Reading a nanobody interface, one change at a time: a binder for a BACON domain-containing protein

Our target today is a BACON domain-containing protein from Chitinophaga cymbidii, and the chain we work with may be just one domain of it.

Target sequence: MIFSACSKDKDKPSGGNHKVVFKAVGSAGTSISTVVYVDGGGENVTKTDLSGSTWESGELTFSSSVQAISFGVQATGPNASATMKVQIFVDGVMKKESSGTGTILVPSATYYF

The binder is a nanobody, a single antibody domain that reaches its target through three loops: CDR1, CDR2 and CDR3.

Starting binder sequence: QVQLQESGGGLEQAGDSLRLSCAASGLTSSNNNMGWFRQAPGKEREFVAYIAILIGSTYYTNSVKGRFTISRDNAKNTVYLQMNSLKPEDTAVYYCARAKEGGGFSYNEEDYYWGQGTQVTVSS

The two are predicted to dock like this:
């Protein structure tokens, strides 16, 4: 019986890993409390006890095998016209943006590579 | 494309309970938030309840807090509104809403896909 050897291209990025940044941008007076995103290992990451009207993840690296990434925010607005935007940047380019309005601010975005 | 079908409306007496269902089809993502709005005759459509799928939080207008509960069946892409202790002022057409892809909570009707509505009538 002949056993075929497996190819061993371990950990070589081929066609490129992606550099991702998640950003939240709120209008004046908004207050972010929680964010949820999928990290490069495929795990949901929740950050709680946040403050301020903006937040960003810093640069994250995703393998080319990842098919989708998601980002969501929980925040409050001071009035009905308050806004909260969630943004997904891939390799320096904004690929997705969504927003919510009002005193309940729970926008989310999903990007499919 | 996205289609929403409400069910479970009807005629009830004050103090009764009723459960509305909204089945969603044509979805491209499971992360789109969902909610319930209602419209009484001669009034604007108003927010009732909302569930933010990725965050996992729920929200209610003040007049229904403690009486109504929104929940989701992940396996069936179905959202429920359990309405307890019904009052005559709950009489309205109840609409299921699904945030458009990438959208969050908003009072703007164009930010949602809408079902056809189901009538709830509460007599005293």

Residues are numbered straight along each chain, not by an antibody scheme. Nothing here was measured: the structures and the binding outcomes are all computed.

The site is a patch of strands and loops on the target. It has greasy spots at Val36, Phe71, Val73, Ile104 and Val106, set among small polar residues such as Ser70, Ser98, Ser108 and Thr110. In the starting model, CDR2 covers much of the greasy part: the binder's Leu54 and Ile55 pack there, and Tyr59 packs on Ile104 and Val106 while hydrogen-bonding to Gln74. In CDR1, Asn31 hydrogen-bonds to Ser70 and Thr110, and the Asn33 side chain to the backbone of Val106. In CDR3, Gly104 and Phe105 pair backbone to backbone with Ser99 and Thr101, and Glu101 forms a salt bridge with Lys96. This is our first running best.

The first mutant has alanine in place of Ser57, in CDR2. The change appears to have no effect on predicted binding, and the running best stays. Ser57 only grazes the target's Gln74 and Val106, and alanine still grazes Gln74. The serine hydroxyl probably contributes little here.

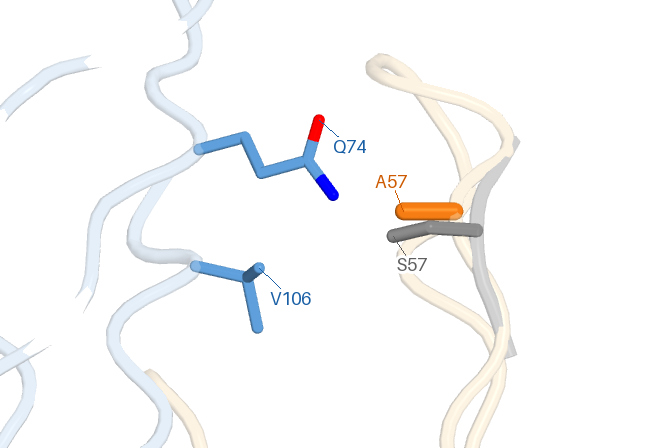
Alanine (orange) in place of Ser57 (gray), with the target's Gln74 and Val106 in blue. In every panel, a dashed line is a polar contact in that particular model; the text goes by what most predictions agree on, which may be fewer bonds.

Next come four changes together: arginine in place of Asn31, lysine in place of Ile55, glycine in place of Ser57 and leucine in place of Glu101. The combined variant is predicted to be a far weaker binder than the running best, so it is dropped. The old Ile55 packs on Val36, Gly72, Val73 and Gln74, and the old Glu101 pairs with Lys96. The mutant has no reliable modelled pose, so its new contacts can't be read. Placing lysine's charge against a greasy patch is a plausible cost, but the four effects can't be separated.

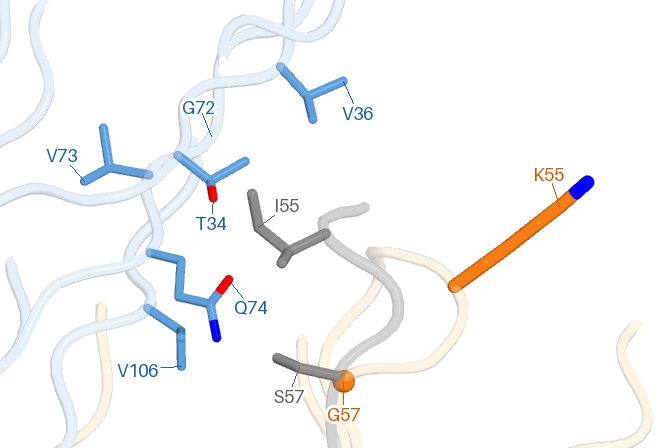
Lysine in place of Ile55 and glycine in place of Ser57, laid onto the earlier design's pose, with the target's Thr34, Val36, Gly72, Val73, Gln74 and Val106.

Another set of four: phenylalanine in place of Tyr59, phenylalanine in place of Gly102, arginine in place of Gly103 and valine in place of Phe105. For binding to the target, this combination is predicted to be severely harmful, and the running best stays. Before the changes, Tyr59 bonds to Gln74 and packs on Ile104 and Val106, the Gly102 backbone bonds to Ser98, and Phe105 packs on Ile104. Again the model can't place the mutant with confidence. Bulky side chains at two glycines may crowd CDR3, though no single change can be blamed.

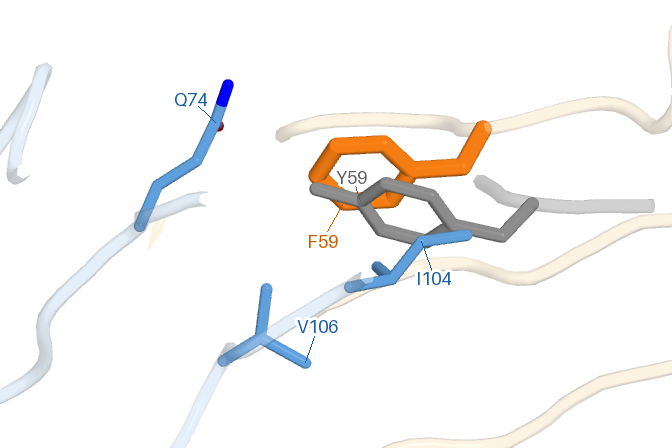
Phenylalanine in place of Tyr59, with the target's Gln74, Ile104 and Val106.

Now a single change: valine in place of Ile55, in CDR2. Next to the running best, the valine variant is predicted to bind the target better, and it becomes the new running best. The contacts hardly differ: both side chains pack on Val36, Gly72, Val73 and Gln74. Valine is one carbon smaller and still greasy, so it may simply fit more comfortably, but the contact list alone doesn't explain the gain.

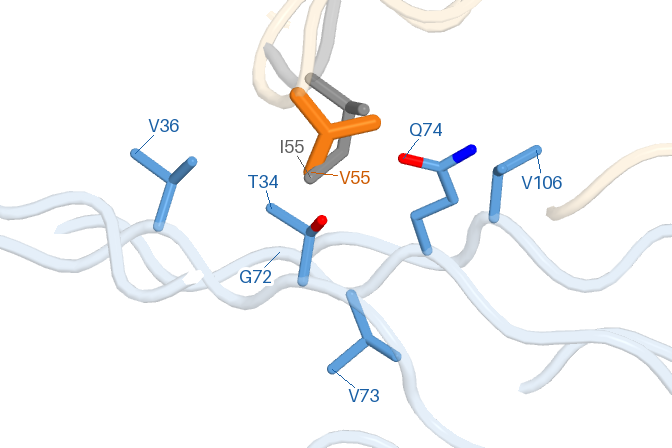
Valine in place of Ile55, with the target's Thr34, Val36, Gly72, Val73, Gln74 and Val106.

On that background we see tyrosine in place of Leu54, leucine in place of Val55, serine in place of Gly102 and glutamate in place of Gly103. Model output for this set: badly impaired binding to the target. The running best stays. There, Leu54 packs on Val36, Ser70 and Phe71, Val55 sits beside it on Val36 and Val73, and the Gly102 backbone bonds to Ser98. The mutant gives no trustworthy pose. Two larger side chains side by side in CDR2 may be too much for this surface, but the CDR3 changes could matter just as much.

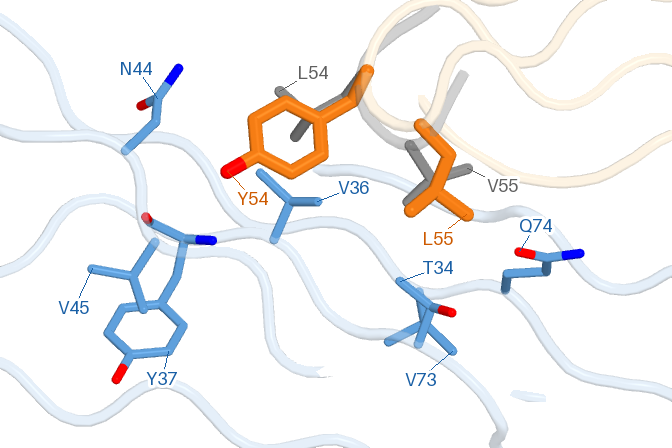
Leucine in place of Val55 and tyrosine in place of Leu54, laid onto the earlier design's pose, with the target's Thr34, Val36, Tyr37, Asn44, Val45, Val73 and Gln74.

Consider leucine in place of Ile53, also in CDR2. This change appears to impair predicted binding, clearly though not drastically, so it isn't kept. Neither side chain makes a steady contact with the target, so the contacts don't explain the result. The two residues are equally greasy but differently branched, and an indirect effect on the shape of the loop is possible.

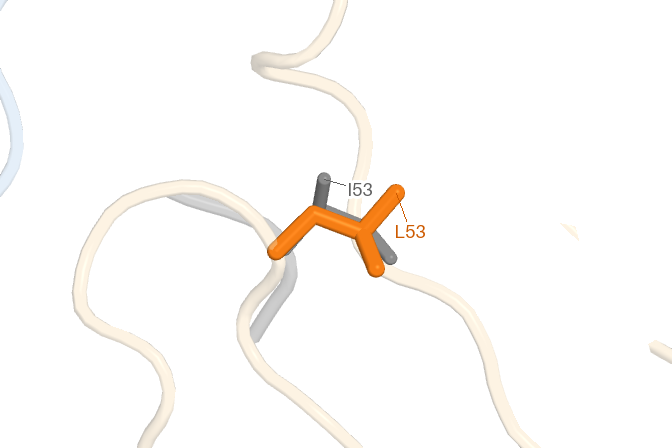
Leucine in place of Ile53, where no target residue is close enough to be drawn.

Over in CDR3, we try asparagine in place of Gly103. The asparagine variant is predicted to be no different from the running best in binding, and the running best stays. Gly103 lies lightly against Ser98, Ser99, Val106 and Pro107; asparagine keeps only a light touch on Ser99. Those contacts were probably too weak for their loss to count.

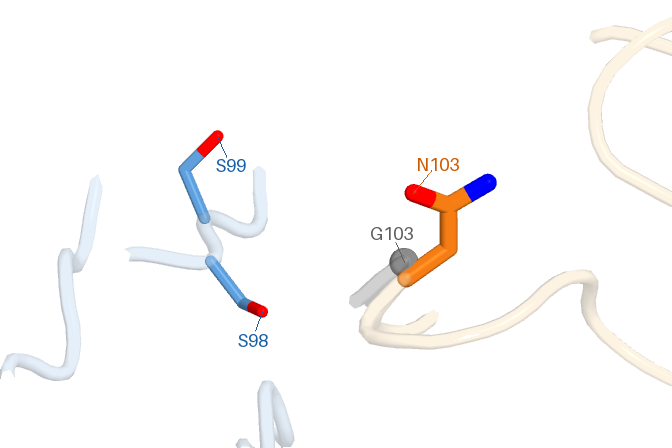
Asparagine in place of Gly103, with the target's Ser98 and Ser99.

Back to position 57, this time with glycine in place of Ser57 as the only change. For binding to the target, this is predicted to be harmful, by a plain margin, and it is not carried forward. In the running best Ser57 packs on Gln74, while glycine merely grazes it. Alanine at this position was neutral earlier, so the likely cost is losing the side chain altogether, not losing the hydroxyl.

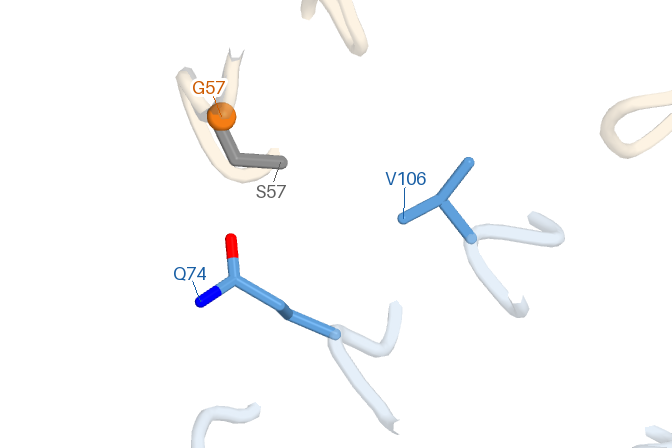
Glycine in place of Ser57, with the target's Gln74 and Val106.

The next mutant carries isoleucine in place of Thr28, serine in place of Asn31, serine in place of Met34 and alanine in place of Ser57. Next to the running best, it is predicted to bind the target better, and all four changes are carried forward. Positions 28 and 34 have no steady target contact before or after, and alanine 57 still packs on Gln74. The visible shift is at position 31. Asn31 bonded to Ser70 and Thr110; Ser31 bonds to Thr110, packs on Ser108 and Ala109, and uses its backbone to bond to Ser108. Ser29 now also bonds to Thr110, and Gly103 pairs backbone to backbone with Gly100. In exchange, Gly102 loses its bond to Ser98 and Phe105 its packing on Ile104. The shorter serine may let CDR1 sit closer, but the four changes came together and share the credit.

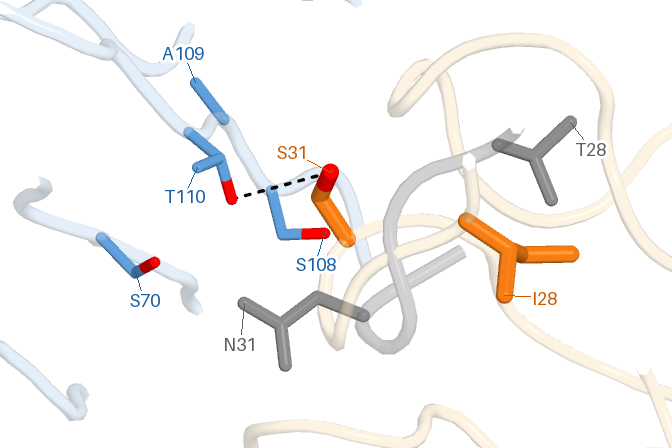
Serine in place of Asn31 and isoleucine in place of Thr28, with the target's Ser70, Ser108, Ala109 and Thr110.

From this new running best, we take valine in place of Ser30, arginine in place of Ser31, tryptophan in place of Leu54 and leucine in place of Gly103. Model output for the set: severely impaired binding to the target, so it is discarded. Arg31 has none of Ser31's contacts, Ser29 loses its bond to Thr110, and Gly103's pairing with Gly100 is gone. Trp54 does pack on Val36, Val38, Ser70 and Ser108, Tyr59 regains Gln74 and Phe105 regains Ile104. A long, charged arginine probably can't replace a small serine in so close a spot, though its share of the damage is unknown.

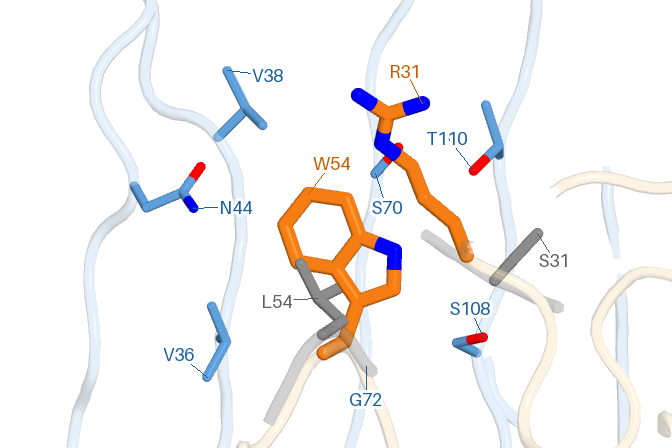
Tryptophan in place of Leu54 and arginine in place of Ser31, with the target's Val36, Val38, Asn44, Ser70, Gly72, Ser108 and Thr110.

Then aspartate in place of Ser30, leucine in place of Asn33, leucine in place of Tyr50 and asparagine in place of Gly104. The combination appears to impair predicted binding heavily, and the running best stays. Asp30 gains a salt bridge with Lys96, and Leu33 packs on Val106 but gives up Asn33's bond to that residue's backbone. Leu50 loses Tyr50's light touch on Val106, and Asn104 makes only light contacts. Ser29 and Ser31 also lose their bonds to Thr110 and Ser108 respectively. One new salt bridge apparently doesn't repay the polar contacts lost around it.

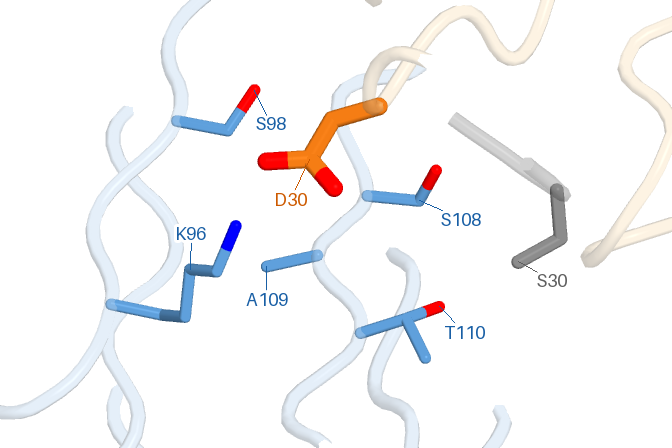
Aspartate in place of Ser30, with the old binder laid onto the new pose and the target's Lys96, Ser98, Ser108, Ala109 and Thr110.

One of those changes now stands alone: leucine in place of Tyr50. This variant is predicted to be a far weaker binder than the running best, and it is not kept. Directly, little changes, since both side chains only brush Val106. Elsewhere, Ser31 no longer packs on Ser108 and Ala109, and Gly103 loses its pairing with Gly100, while Phe105 regains Ile104. Leucine lacks tyrosine's ring and hydroxyl, so it may support the neighboring loops less well.

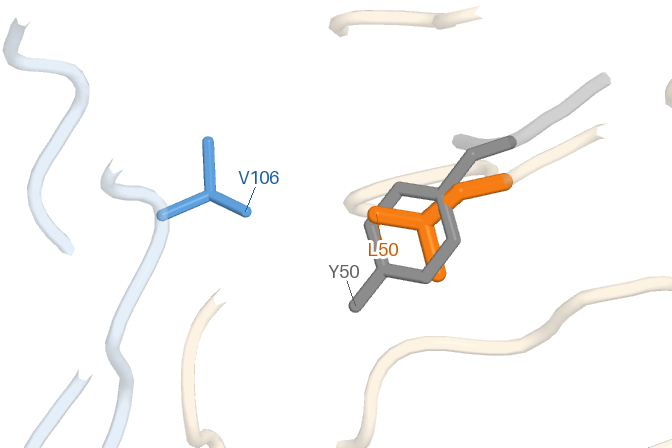
Leucine in place of Tyr50, with the target's Val106.

Tryptophan in place of Leu54 also gets its own test. For binding to the target, this change is predicted to be strongly harmful, and the running best stays. Yet Trp54 touches more of the target than leucine did: it packs on Val36, Val38, Asn44, Ser70, Gly72 and Ser108, and bonds to the backbone of Val36. Tyr50, Tyr59 and Gly102 gain contacts too. The losses are in CDR1, where Ser29 lets go of Thr110 and Ser31 of Ser108. The large ring system may push the binder into a different seat. More contact isn't automatically better.

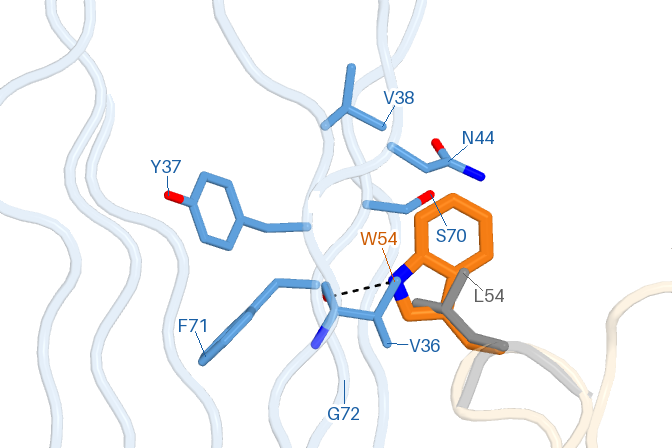
Tryptophan in place of Leu54, with the target's Val36, Tyr37, Val38, Asn44, Ser70, Phe71 and Gly72.

Next door, we have proline in place of Val55. Next to the running best, the proline variant is predicted to bind the target far worse, so valine stays. Val55 packs on Val36, Gly72 and Val73; with proline the model finds no pose it can trust. Proline is greasy enough, but its rigid ring restricts the backbone, which may spoil the shape of CDR2.

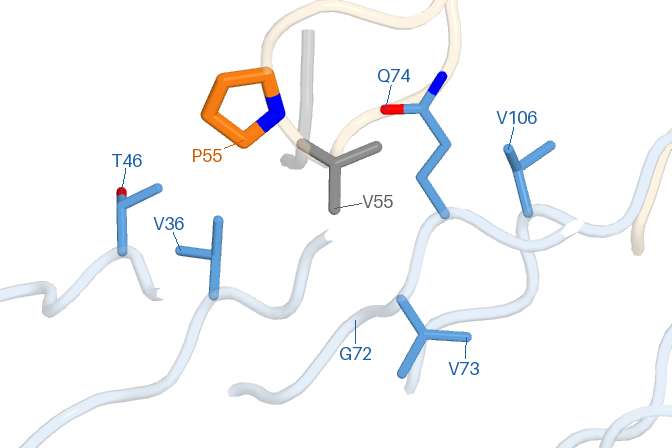
Proline in place of Val55, laid onto the earlier design's pose, with the target's Val36, Thr46, Gly72, Val73, Gln74 and Val106.

What about a smaller residue at position 54, with valine in place of Leu54? Model output for this change: impaired binding to the target, plainly but less than with tryptophan. The running best keeps its leucine. Val54 packs on Val36, Gly72 and Ser108 but loses Ser70 and Phe71. Tyr59, Glu101 and Gly102 regain polar contacts, while Ser29 and Ser31 lose theirs to Thr110 and Ser108. Valine is probably too short to fill leucine's place.

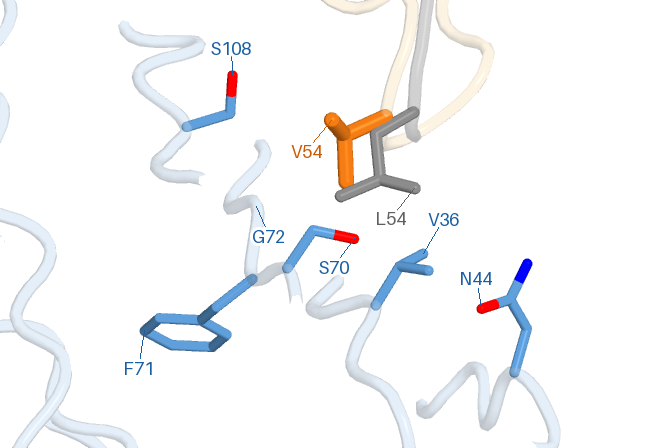
Valine in place of Leu54, with the target's Val36, Asn44, Ser70, Phe71, Gly72 and Ser108.

Four more changes arrive together: glycine in place of Ser30, threonine in place of Val55, aspartate in place of Ala57 and aspartate in place of Tyr59. The set appears to impair predicted binding severely, and the running best stays. It disturbs Val55's packing on Val36 and Val73, Ala57's on Gln74, and Tyr59's on Ile104 and Val106. No dependable pose comes back. Two negative charges in a largely greasy contact are a likely burden, but the contributions can't be untangled.

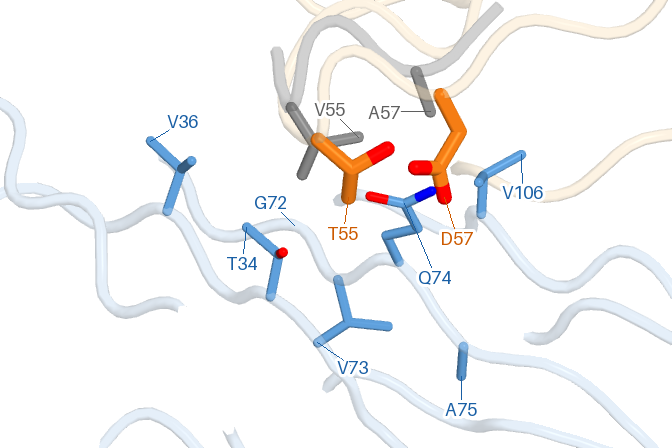
Threonine in place of Val55 and aspartate in place of Ala57, laid onto the earlier design's pose, with the target's Thr34, Val36, Gly72, Val73, Gln74, Ala75 and Val106.

Finally in CDR3, aspartate in place of Gly103. The aspartate variant is predicted to be a far weaker binder than the running best, and it is not carried forward. Gly103's backbone pairing with Gly100 is replaced by light contact with Ser98 and Ser99. Tyr50, Tyr59 and Phe105 gain contacts, but Ser29 and Ser31 lose their bonds to Thr110 and Ser108. Asparagine was neutral here before that pairing existed, so a side chain may cost more now that the backbone is engaged.

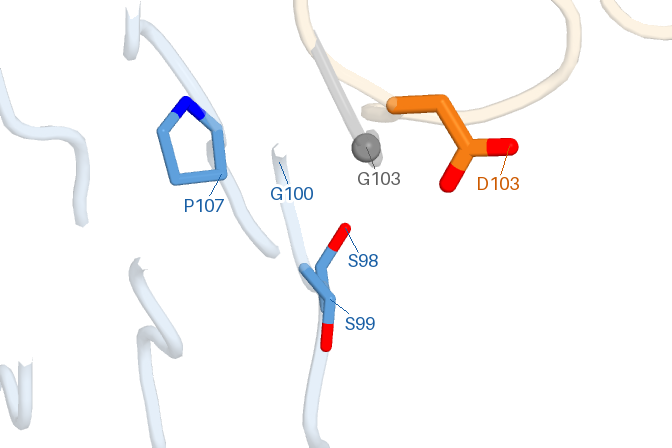
Aspartate in place of Gly103, with the target's Ser98, Ser99, Gly100 and Pro107.

So the overall best is the running best we have been holding: isoleucine at 28, serine at 31, serine at 34, valine at 55 and alanine at 57. Its predicted improvement over the starting design is large, and its modelled interface is confident.

Final binder sequence: QVQLQESGGGLEQAGDSLRLSCAASGLISSSNNSGWFRQAPGKEREFVAYIAILVGATYYTNSVKGRFTISRDNAKNTVYLQMNSLKPEDTAVYYCARAKEGGGFSYNEEDYYWGQGTQVTVSS

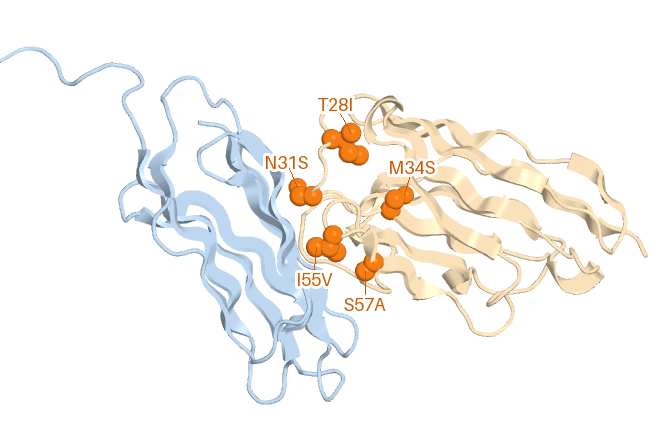
The whole final complex, target in pale blue and binder in pale orange, with the side chains that differ from the start as orange spheres.

What does this target want from a binder? In CDR2, the predictions favor a greasy pair facing Val36, Phe71 and Val73: leucine at 54, where both valine and tryptophan did worse alone, and valine at 55, which beat isoleucine and far outdid proline. Lysine, leucine and threonine at 55 appeared only in losing combinations, so the case against them is weaker. Position 57 favors a small side chain against Gln74: alanine or serine, not glycine. Tyrosine is favored over leucine at 50, even though its direct contact is slight. Keeping Tyr59 on Ile104 and Val106 looks sensible, but its replacements were never tested alone.

In CDR1, the favored design puts small serines at 29 and 31 against Ser108, Ala109 and Thr110, and keeps Asn33 bonded to the backbone of Val106. The benefit of Ser31 remains tied to the changes that came with it. In CDR3, glycines at 102 and 103 let the backbone pair with Ser108 and Gly100, and aspartate at 103 is best avoided.

The broader lesson is to judge a change by the whole interface. Several mutants gained contacts at one spot and were still predicted to bind worse, often as CDR1 lost its hold on Ser108 and Thr110. For this target, the predictions favor compact, greasy side chains in CDR2, small polar ones in CDR1 and a slim CDR3 backbone, with no oversized or charged side chains forced in between.